Substitutions in a minibinder against a MerR family regulator

The target was a MerR family transcriptional regulator from Lactobacillaceae.

Target sequence: MQIGEFSRQTDLTIDTLRYYEEVGLLRPTRTAGNHRQYQSKDIDWVNFLKRLKQTGMSIRNMQRYAQLRYIGNQTIPERLILLQKQEAQLNDLMVATQANLDFLHQKMTTYHEMQESDFESH

Starting binder sequence: MSKLFRRVFYFFMYILDALPVSKEKKEKIKKEGKELLEELFNNPNTTKEEAYQIGLKVMKATFGSYFKITDQDKQDLKDTLD

Predicted complex (target, then binder):
Amino acid sequence: MQIGEFSRQTDLTIDTLRYYEEVGLLRPTRTAGNHRQYQSKDIDWVNFLKRLKQTGMSIRNMQRYAQLRYIGNQTIPERLILLQKQEAQLNDLMVATQANLDFLHQKMTTYHEMQESDFESH
Amino acid sequence: MSKLFRRVFYFFMYILDALPVSKEKKEKIKKEGKELLEELFNNPNTTKEEAYQIGLKVMKATFGSYFKITDQDKQDLKDTLD
């Protein structure tokens, strides 16, 4: 399929798809008429890249992941290292978010107690 | 010059496409952002550092009401221009 249909199927603008190509995340082939040609498997790949972005992965690490993927399956151990690094960053964020939630819950508990017993909160 | 402009604009679109707003609002933000980039990219000898500062200024002006530009966003823009 060409870039117009691929843009519709991936829900990305043509400009974003050109960004993906320019920075090496996506490597479409060219027709004899020099038009970009995309395959059905490229839809799955773009959807995977969109999910990697949602995890907060940097563009530099996404470029490295894409480079490794285009080399072939022998790079799977290196790709796992990148995914594990991102997993660690998400775990750190989750721990920090839980700490902030605990802080709010403790303050709310204090205010609920004040509504019932009229003692001052810190 | 046109390469640095293109890369800043494409990165801007990469961020805009992920914004949780309507397609109509995305078109308005795209138009505003492109106009600011064209105004600020007024020198054919624009350096990478100048392009980075222009890109950062445009992102703050157009995205600042939706989210705070993070240190990773800044680094990703810099890496895009490398």
């Amino acid at each position: 399929m060409q870039i117009g249909e691929f843009s519709r199927q991936t829900d990305l603008t043509i400009d974003t798809l050109r960004y993906y190509e320019e920075v090496g995340l996506l490597r479409p082939t060219r027709t004899a008429g020099n038009h970009r040609q995309y395959q059905s498997k490229d839809i799955d790949w773009v959807n995977f890249l969109k999910r990697l972005k949602q995890t907060g992965m940097s563009i530099r690490n996404m470029q490295r992941y894409a480079q490794l993927r285009y080399i072939g399956n022998q790079t799977i151990p290196e790709r796992l290292i990148l995914l594990q690094k991102q997993e660690a960053q998400l775990n750190d964020l989750m721990v920090a978010t839980q700490a902030n939630l605990d802080f709010l819950h403790q303050k709310m508990t204090t205010y609920h107690e004040m509504q019932e017993s009229d003692f001052e909160s810190h | 010059m046109s390469k640095l402009f293109r890369r800043v604009f494409y990165f801007f679109m990469y961020i805009l496409d992920a914004l949780p707003v309507s397609k109509e609002k995305k078109e308005k933000i795209k138009k505003e952002g492109k106009e600011l980039l064209e105004e600020l990219f007024n020198n054919p000898n624009t350096t990478k550092e100048e392009a980075y500062q222009i890109g950062l200024k445009v992102m703050k002006a157009t995205f600042g009401s939706y989210f705070k530009i993070t240190d990773q966003d800044k680094q990703d823009l810099k890496d895009t221009l490398d």

All structures and effects on binding described here were computed, and none was measured.

1. The first variant combined Y14V, Q72F and D76F. In the starting binder, which served as the reference, Tyr14 lay against the target's Tyr19, Tyr20 and Lys53, while Gln72 and Asp76 hydrogen-bonded to the target backbone at Gly56 and Ile59. The variant was a far poorer predicted binder and was dropped. No reliable complex emerged, perhaps because a large ring and two polar contacts were removed together.

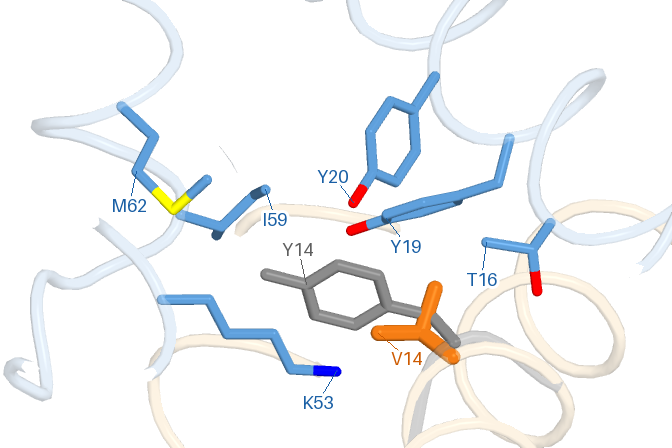
Y14V overlaid on the earlier design's pose near target Tyr19, Tyr20 and Lys53, with the old side chain gray, the new one orange and target residues blue. Each close-up shows one of several predicted models, with close polar atoms joined by dashes; the text follows the consensus of the predictions, so the two can differ.

2. K68E changed a loop residue with no lasting target contact, and Q72K replaced the helix 4 glutamine beside the target's Gly56 and Ser58. By the model, this variant was more likely to bind, and it became the reference. Lys72 rested on Gly56 without the hydrogen bond, and Glu68 made no steady contact. Binder Asp17 and Asp79 gained packing against target Thr16 and Arg60, respectively, while binder Tyr10 left target Asp15. A small repositioning may have helped, but neither substitution could be credited alone.

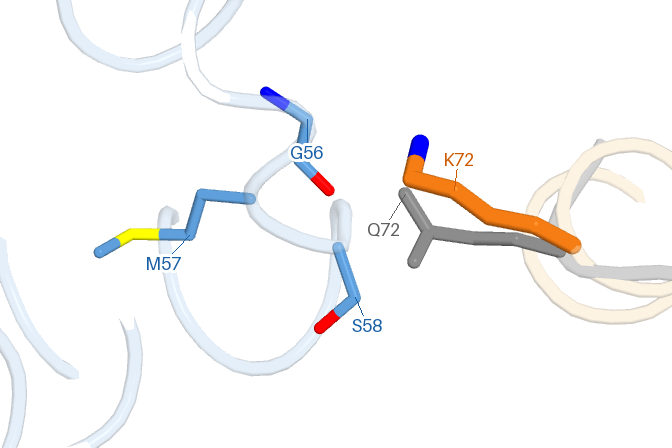
Q72K beside target Gly56, Met57 and Ser58.

3. Y14W enlarged the helix 1 ring lying on the target's Tyr19, Tyr20 and Lys53, and K72R replaced the lysine on target Gly56. The result was a poorer predicted binder, and the reference stood. Trp14 additionally reached the target's Leu25, Ile59 and Met62, and Arg72 hydrogen-bonded to the Gly56 backbone. However, binder Met13 lost its packing on target Thr13 and its backbone hydrogen bond to target Thr16, so the new contacts may have come at the cost of helix 1's fit.

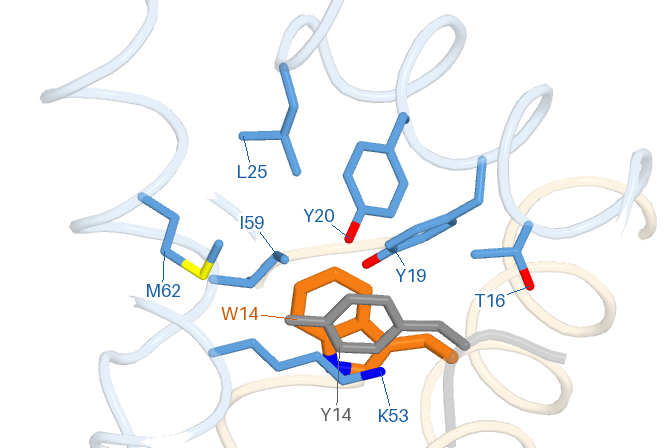
Y14W among target Tyr19, Tyr20, Leu25, Lys53, Ile59 and Met62.

4. K3M and F11A both fell in helix 1, where Lys3 grazed the target's Glu22 and Phe11 packed against its Tyr19. The model rated the variant much less likely to bind, and it was discarded. It could not be placed reliably on the target. Loss of the phenyl ring was the likelier cause, although it was not tested separately.

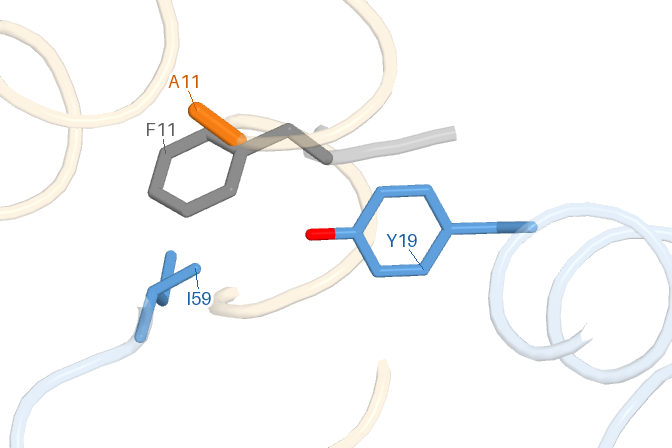
F11A near target Tyr19 and Ile59.

5. F11L, D17N and D76V were made together. Phe11 had touched the target's Tyr19, Asp17 had hydrogen-bonded to its Thr13 and Thr16, and Asp76 to its Ile59 backbone. This was a much poorer predicted binder and was not kept. With no dependable pose, the cause remained open, though removing an aromatic ring and two carboxylates plausibly weakened several parts of the interface at once.

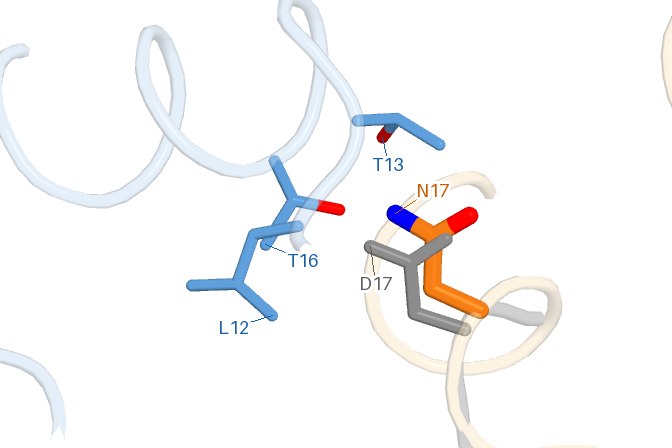
D17N overlaid on the earlier design's pose beside target Leu12, Thr13 and Thr16.

6. Y10D replaced the helix 1 tyrosine covering the target's Arg18, Tyr19 and Glu22, and D82Y replaced the terminal aspartate paired with its Arg60. The variant was far less likely to bind, by the model, and the reference was retained. Its position on the target was unresolved. Aspartate offers little packing surface and might have repelled Glu22, but the removed salt bridge could also have mattered.

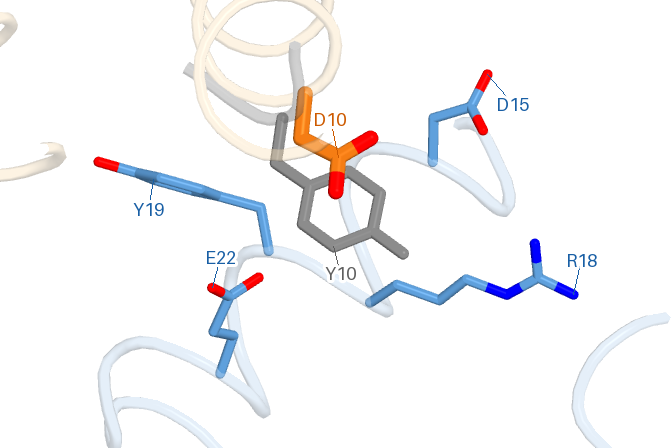
Y10D near target Asp15, Arg18, Tyr19 and Glu22.

7. Y10R alone replaced the same ring over the target's Arg18, Tyr19 and Glu22. It gave a far poorer predicted binder and was set aside. Arg10 still packed on Arg18 and Tyr19 and formed a salt bridge with Glu22, but its positive charge lay close to that of Arg18. Binder Asp17 also lost packing on target Thr16. This patch of mixed charge apparently suited a neutral ring better than a charged side chain.

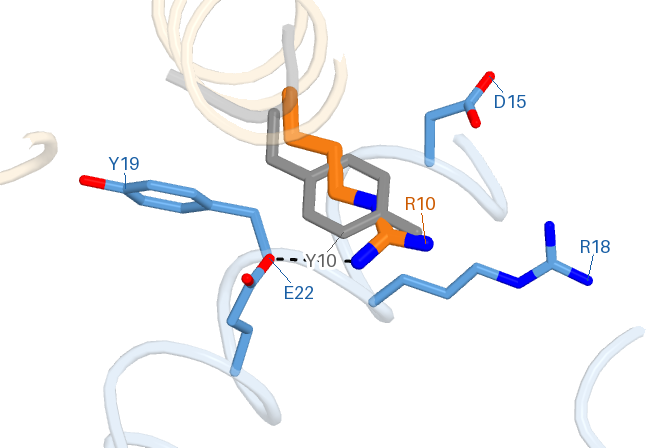
Y10R facing target Asp15, Arg18, Tyr19 and Glu22.

8. M13A shortened a helix 1 residue that touched the target's Thr13 and Asp15 and made a backbone hydrogen bond to its Thr16. The model judged the variant more likely to bind, making it the new reference. Ala13 gave up Thr13 but kept the other two interactions. A compact side chain may have fitted this polar surface more easily than a long, flexible methionine.

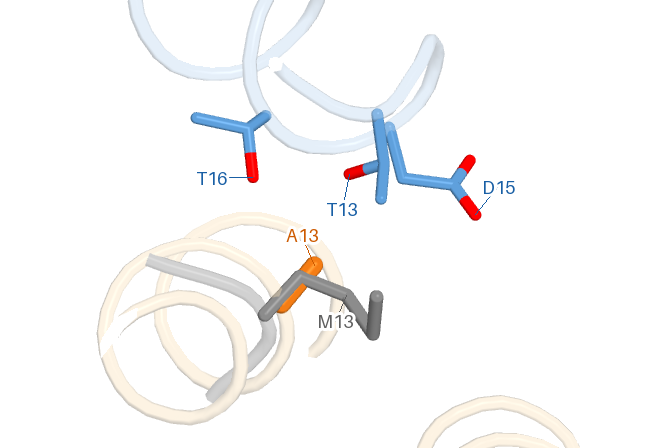
M13A beside target Thr13, Asp15 and Thr16.

9. D17E added a methylene group to the helix 1 carboxylate that hydrogen-bonded to the target's Thr13 and Thr16. A better predicted binder resulted and was adopted. Glu17 preserved both bonds, packed on the target's Leu12 and Thr16, and also bonded to the Thr13 backbone in this model. The extra length probably allowed a better approach to these hydrogen-bond donors.

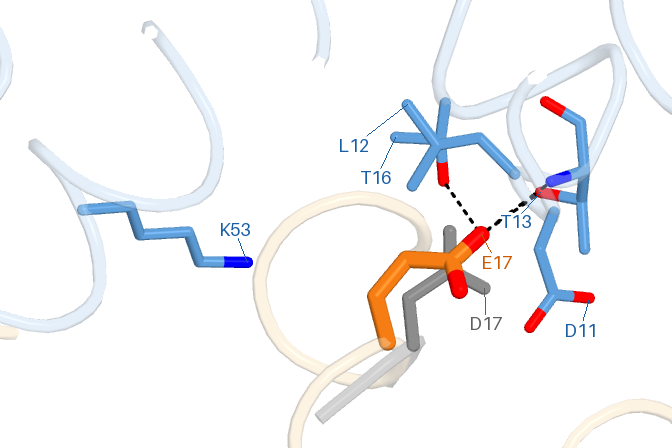
D17E with target Leu12, Thr13, Thr16 and Lys53.

10. E27K reversed the charge of a helix 2 residue that only brushed the target's Thr13. The variant was about as likely to bind, by the model, so Glu27 stayed. Lys27 found no steady partner, suggesting that this peripheral position contributed little.

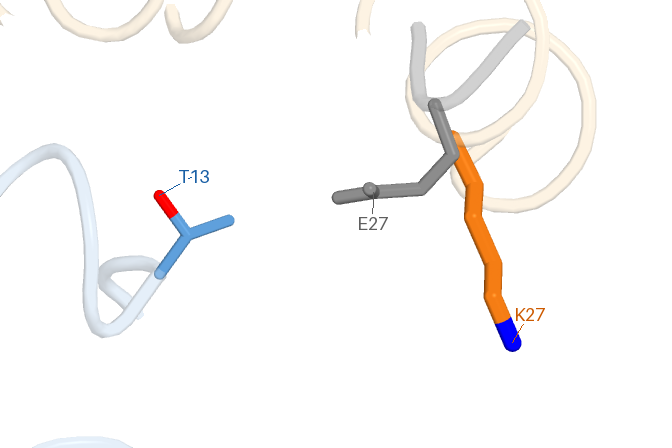
E27K near target Thr13.

11. K23P replaced the helix 2 lysine that formed a salt bridge with the target's Asp11. Predicted binding was essentially unchanged, and the reference was kept. Pro23 made no lasting target contact. The bridge seemed dispensable, as ion pairs exposed to water often are.

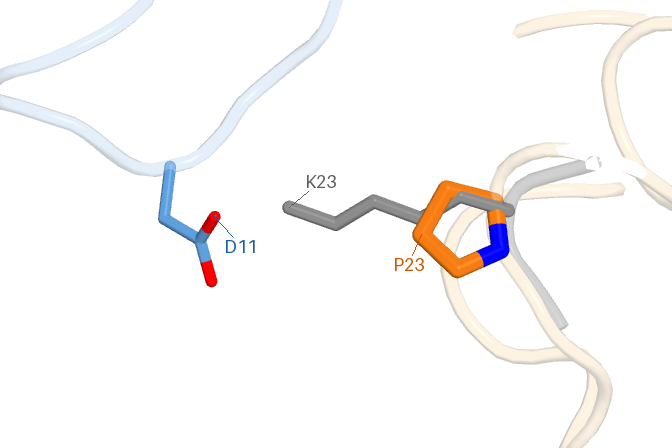
K23P near target Asp11.

12. R6N and F9M altered two helix 1 residues: Arg6, paired with the target's Glu22, and Phe9, resting on its Asp15. By the model, the variant was less likely to bind, and it went no further. Neither Asn6 nor Met9 held a steady contact with the target. The lost salt bridge, the lost packing or both could have accounted for the decline.

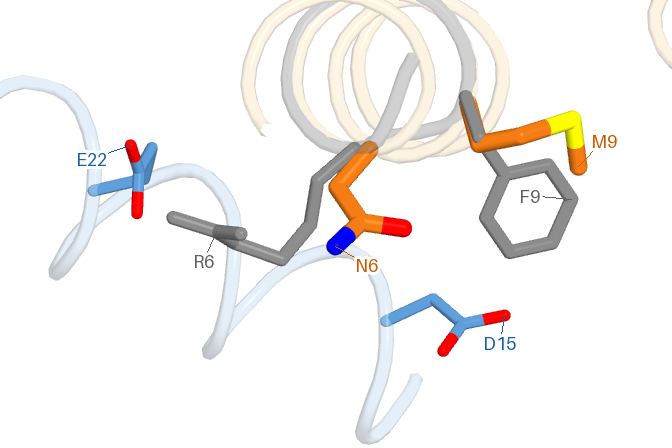
R6N and F9M near target Glu22 and Asp15.

13. I15L, A18D and A61G were introduced together. Ile15 in helix 1 and Ala61 in helix 3 had no steady target contacts, while the loop residue Ala18 lightly touched the target's Lys53. The variant was a better predicted binder and took over as the reference. Asp18 formed a salt bridge with Lys53, whereas Leu15 and Gly61 still made no steady contact. The ion pair was the most evident explanation, but its effect was not isolated.

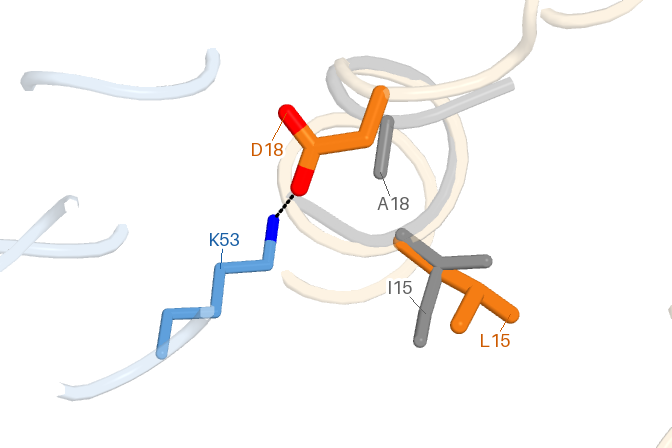
A18D and I15L, shown with target Lys53.

14. Y14W was now made alone, at the tyrosine against the target's Tyr19, Tyr20 and Lys53. The model found it neither more nor less likely to bind, and Tyr14 remained. Trp14 kept those contacts, including the backbone hydrogen bond to Lys53, and added target Thr16, while binder Lys72 gained a hydrogen bond to the target's Met57 backbone. Either ring evidently could fit, so the decline in variant 3 may have reflected K72R or the earlier sequence background.

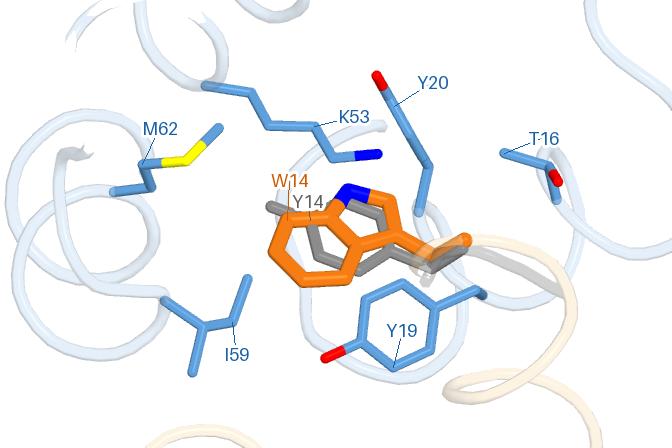
Y14W among target Thr16, Tyr19, Tyr20 and Lys53.

15. Y14L, E17Y and K72V replaced the ring on the target's Tyr19, Tyr20 and Lys53, the carboxylate bonded to its Thr13 and Thr16, and the lysine on its Gly56. The combination, a far poorer predicted binder, was rejected. No trustworthy pose was obtained. As in variant 1, an aliphatic residue at position 14 accompanied a large loss, but the other substitutions could have contributed.

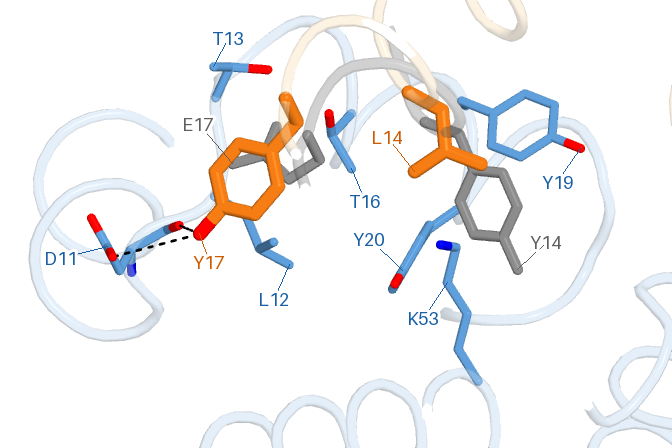
E17Y and Y14L near target Thr13, Thr16, Tyr19, Tyr20 and Lys53.

16. Y10W enlarged the ring that by then spanned the target's Asp15, Arg18, Tyr19 and Glu22. It yielded a comparable predicted binder, leaving the reference in place. Trp10 touched the same four residues, although binder Arg6 lost its salt bridge to Glu22 and binder Arg7 its hydrogen bond to that residue's backbone. Set against Y10R, this suggested that a neutral aromatic face mattered more than the particular ring.

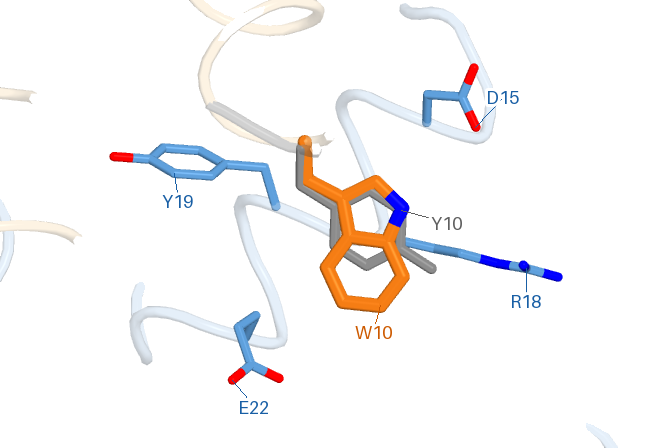
Y10W over target Asp15, Arg18, Tyr19 and Glu22.

17. K3H replaced the helix 1 lysine that skimmed the target's Glu22. Predicted binding hardly moved, and the substitution was not retained. His3 touched Glu22 just as lightly. This tolerance fitted the idea that F11A had caused the loss in variant 4.

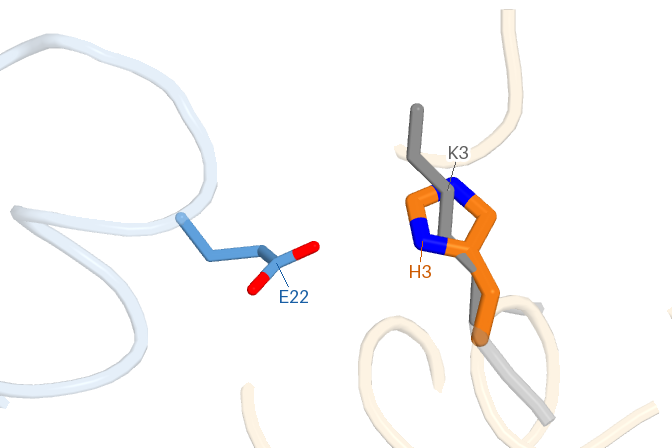
K3H near target Glu22.

The best design was variant 13, which carried M13A, I15L, D17E, A18D, A61G, K68E and Q72K and was a far better predicted binder than the starting sequence.

Final binder sequence: MSKLFRRVFYFFAYLLEDLPVSKEKKEKIKKEGKELLEELFNNPNTTKEEAYQIGLKVMKGTFGSYFEITDKDKQDLKDTLD

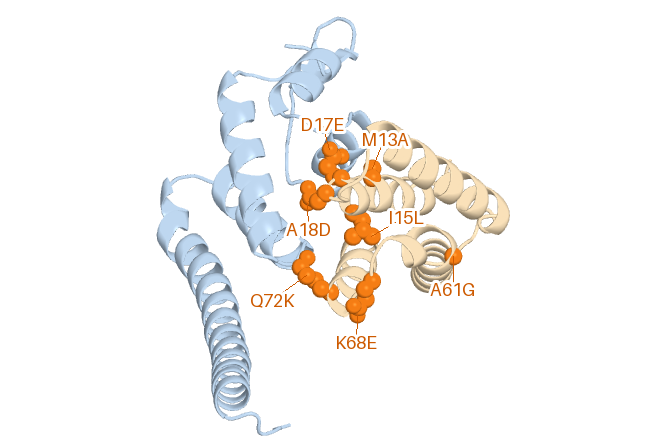
The final complex, with the target pale blue, the binder pale orange and side chains that differ from the start as orange spheres.

The predictions favored a first helix presenting aromatic rings at binder positions 10, 11 and 14 around the target's Tyr19. Tyrosine or tryptophan served at 10 and 14, and Phe11 was replaced only in combined variants, both far poorer in the model. Position 13 was better as alanine than methionine, and position 17 better as glutamate than aspartate for bonding to the target's Thr13 and Thr16. Binder Asp18, facing target Lys53, and binder Lys72, on target Gly56, each belonged to a favorable combination. Helix 4 also supplied Asp76, Asp79 and Thr80 against the target's Ile59, Arg60 and Tyr19, respectively.

Binder positions 3, 23 and 27 tolerated the single substitutions tried. The predictions argued against a charge at position 10 and against replacing Arg6 and Phe9 together. With less certainty, since these substitutions were only tested in groups, they also disfavored aliphatic residues at 11 or 14 and hydrophobic ones at 72 or 76.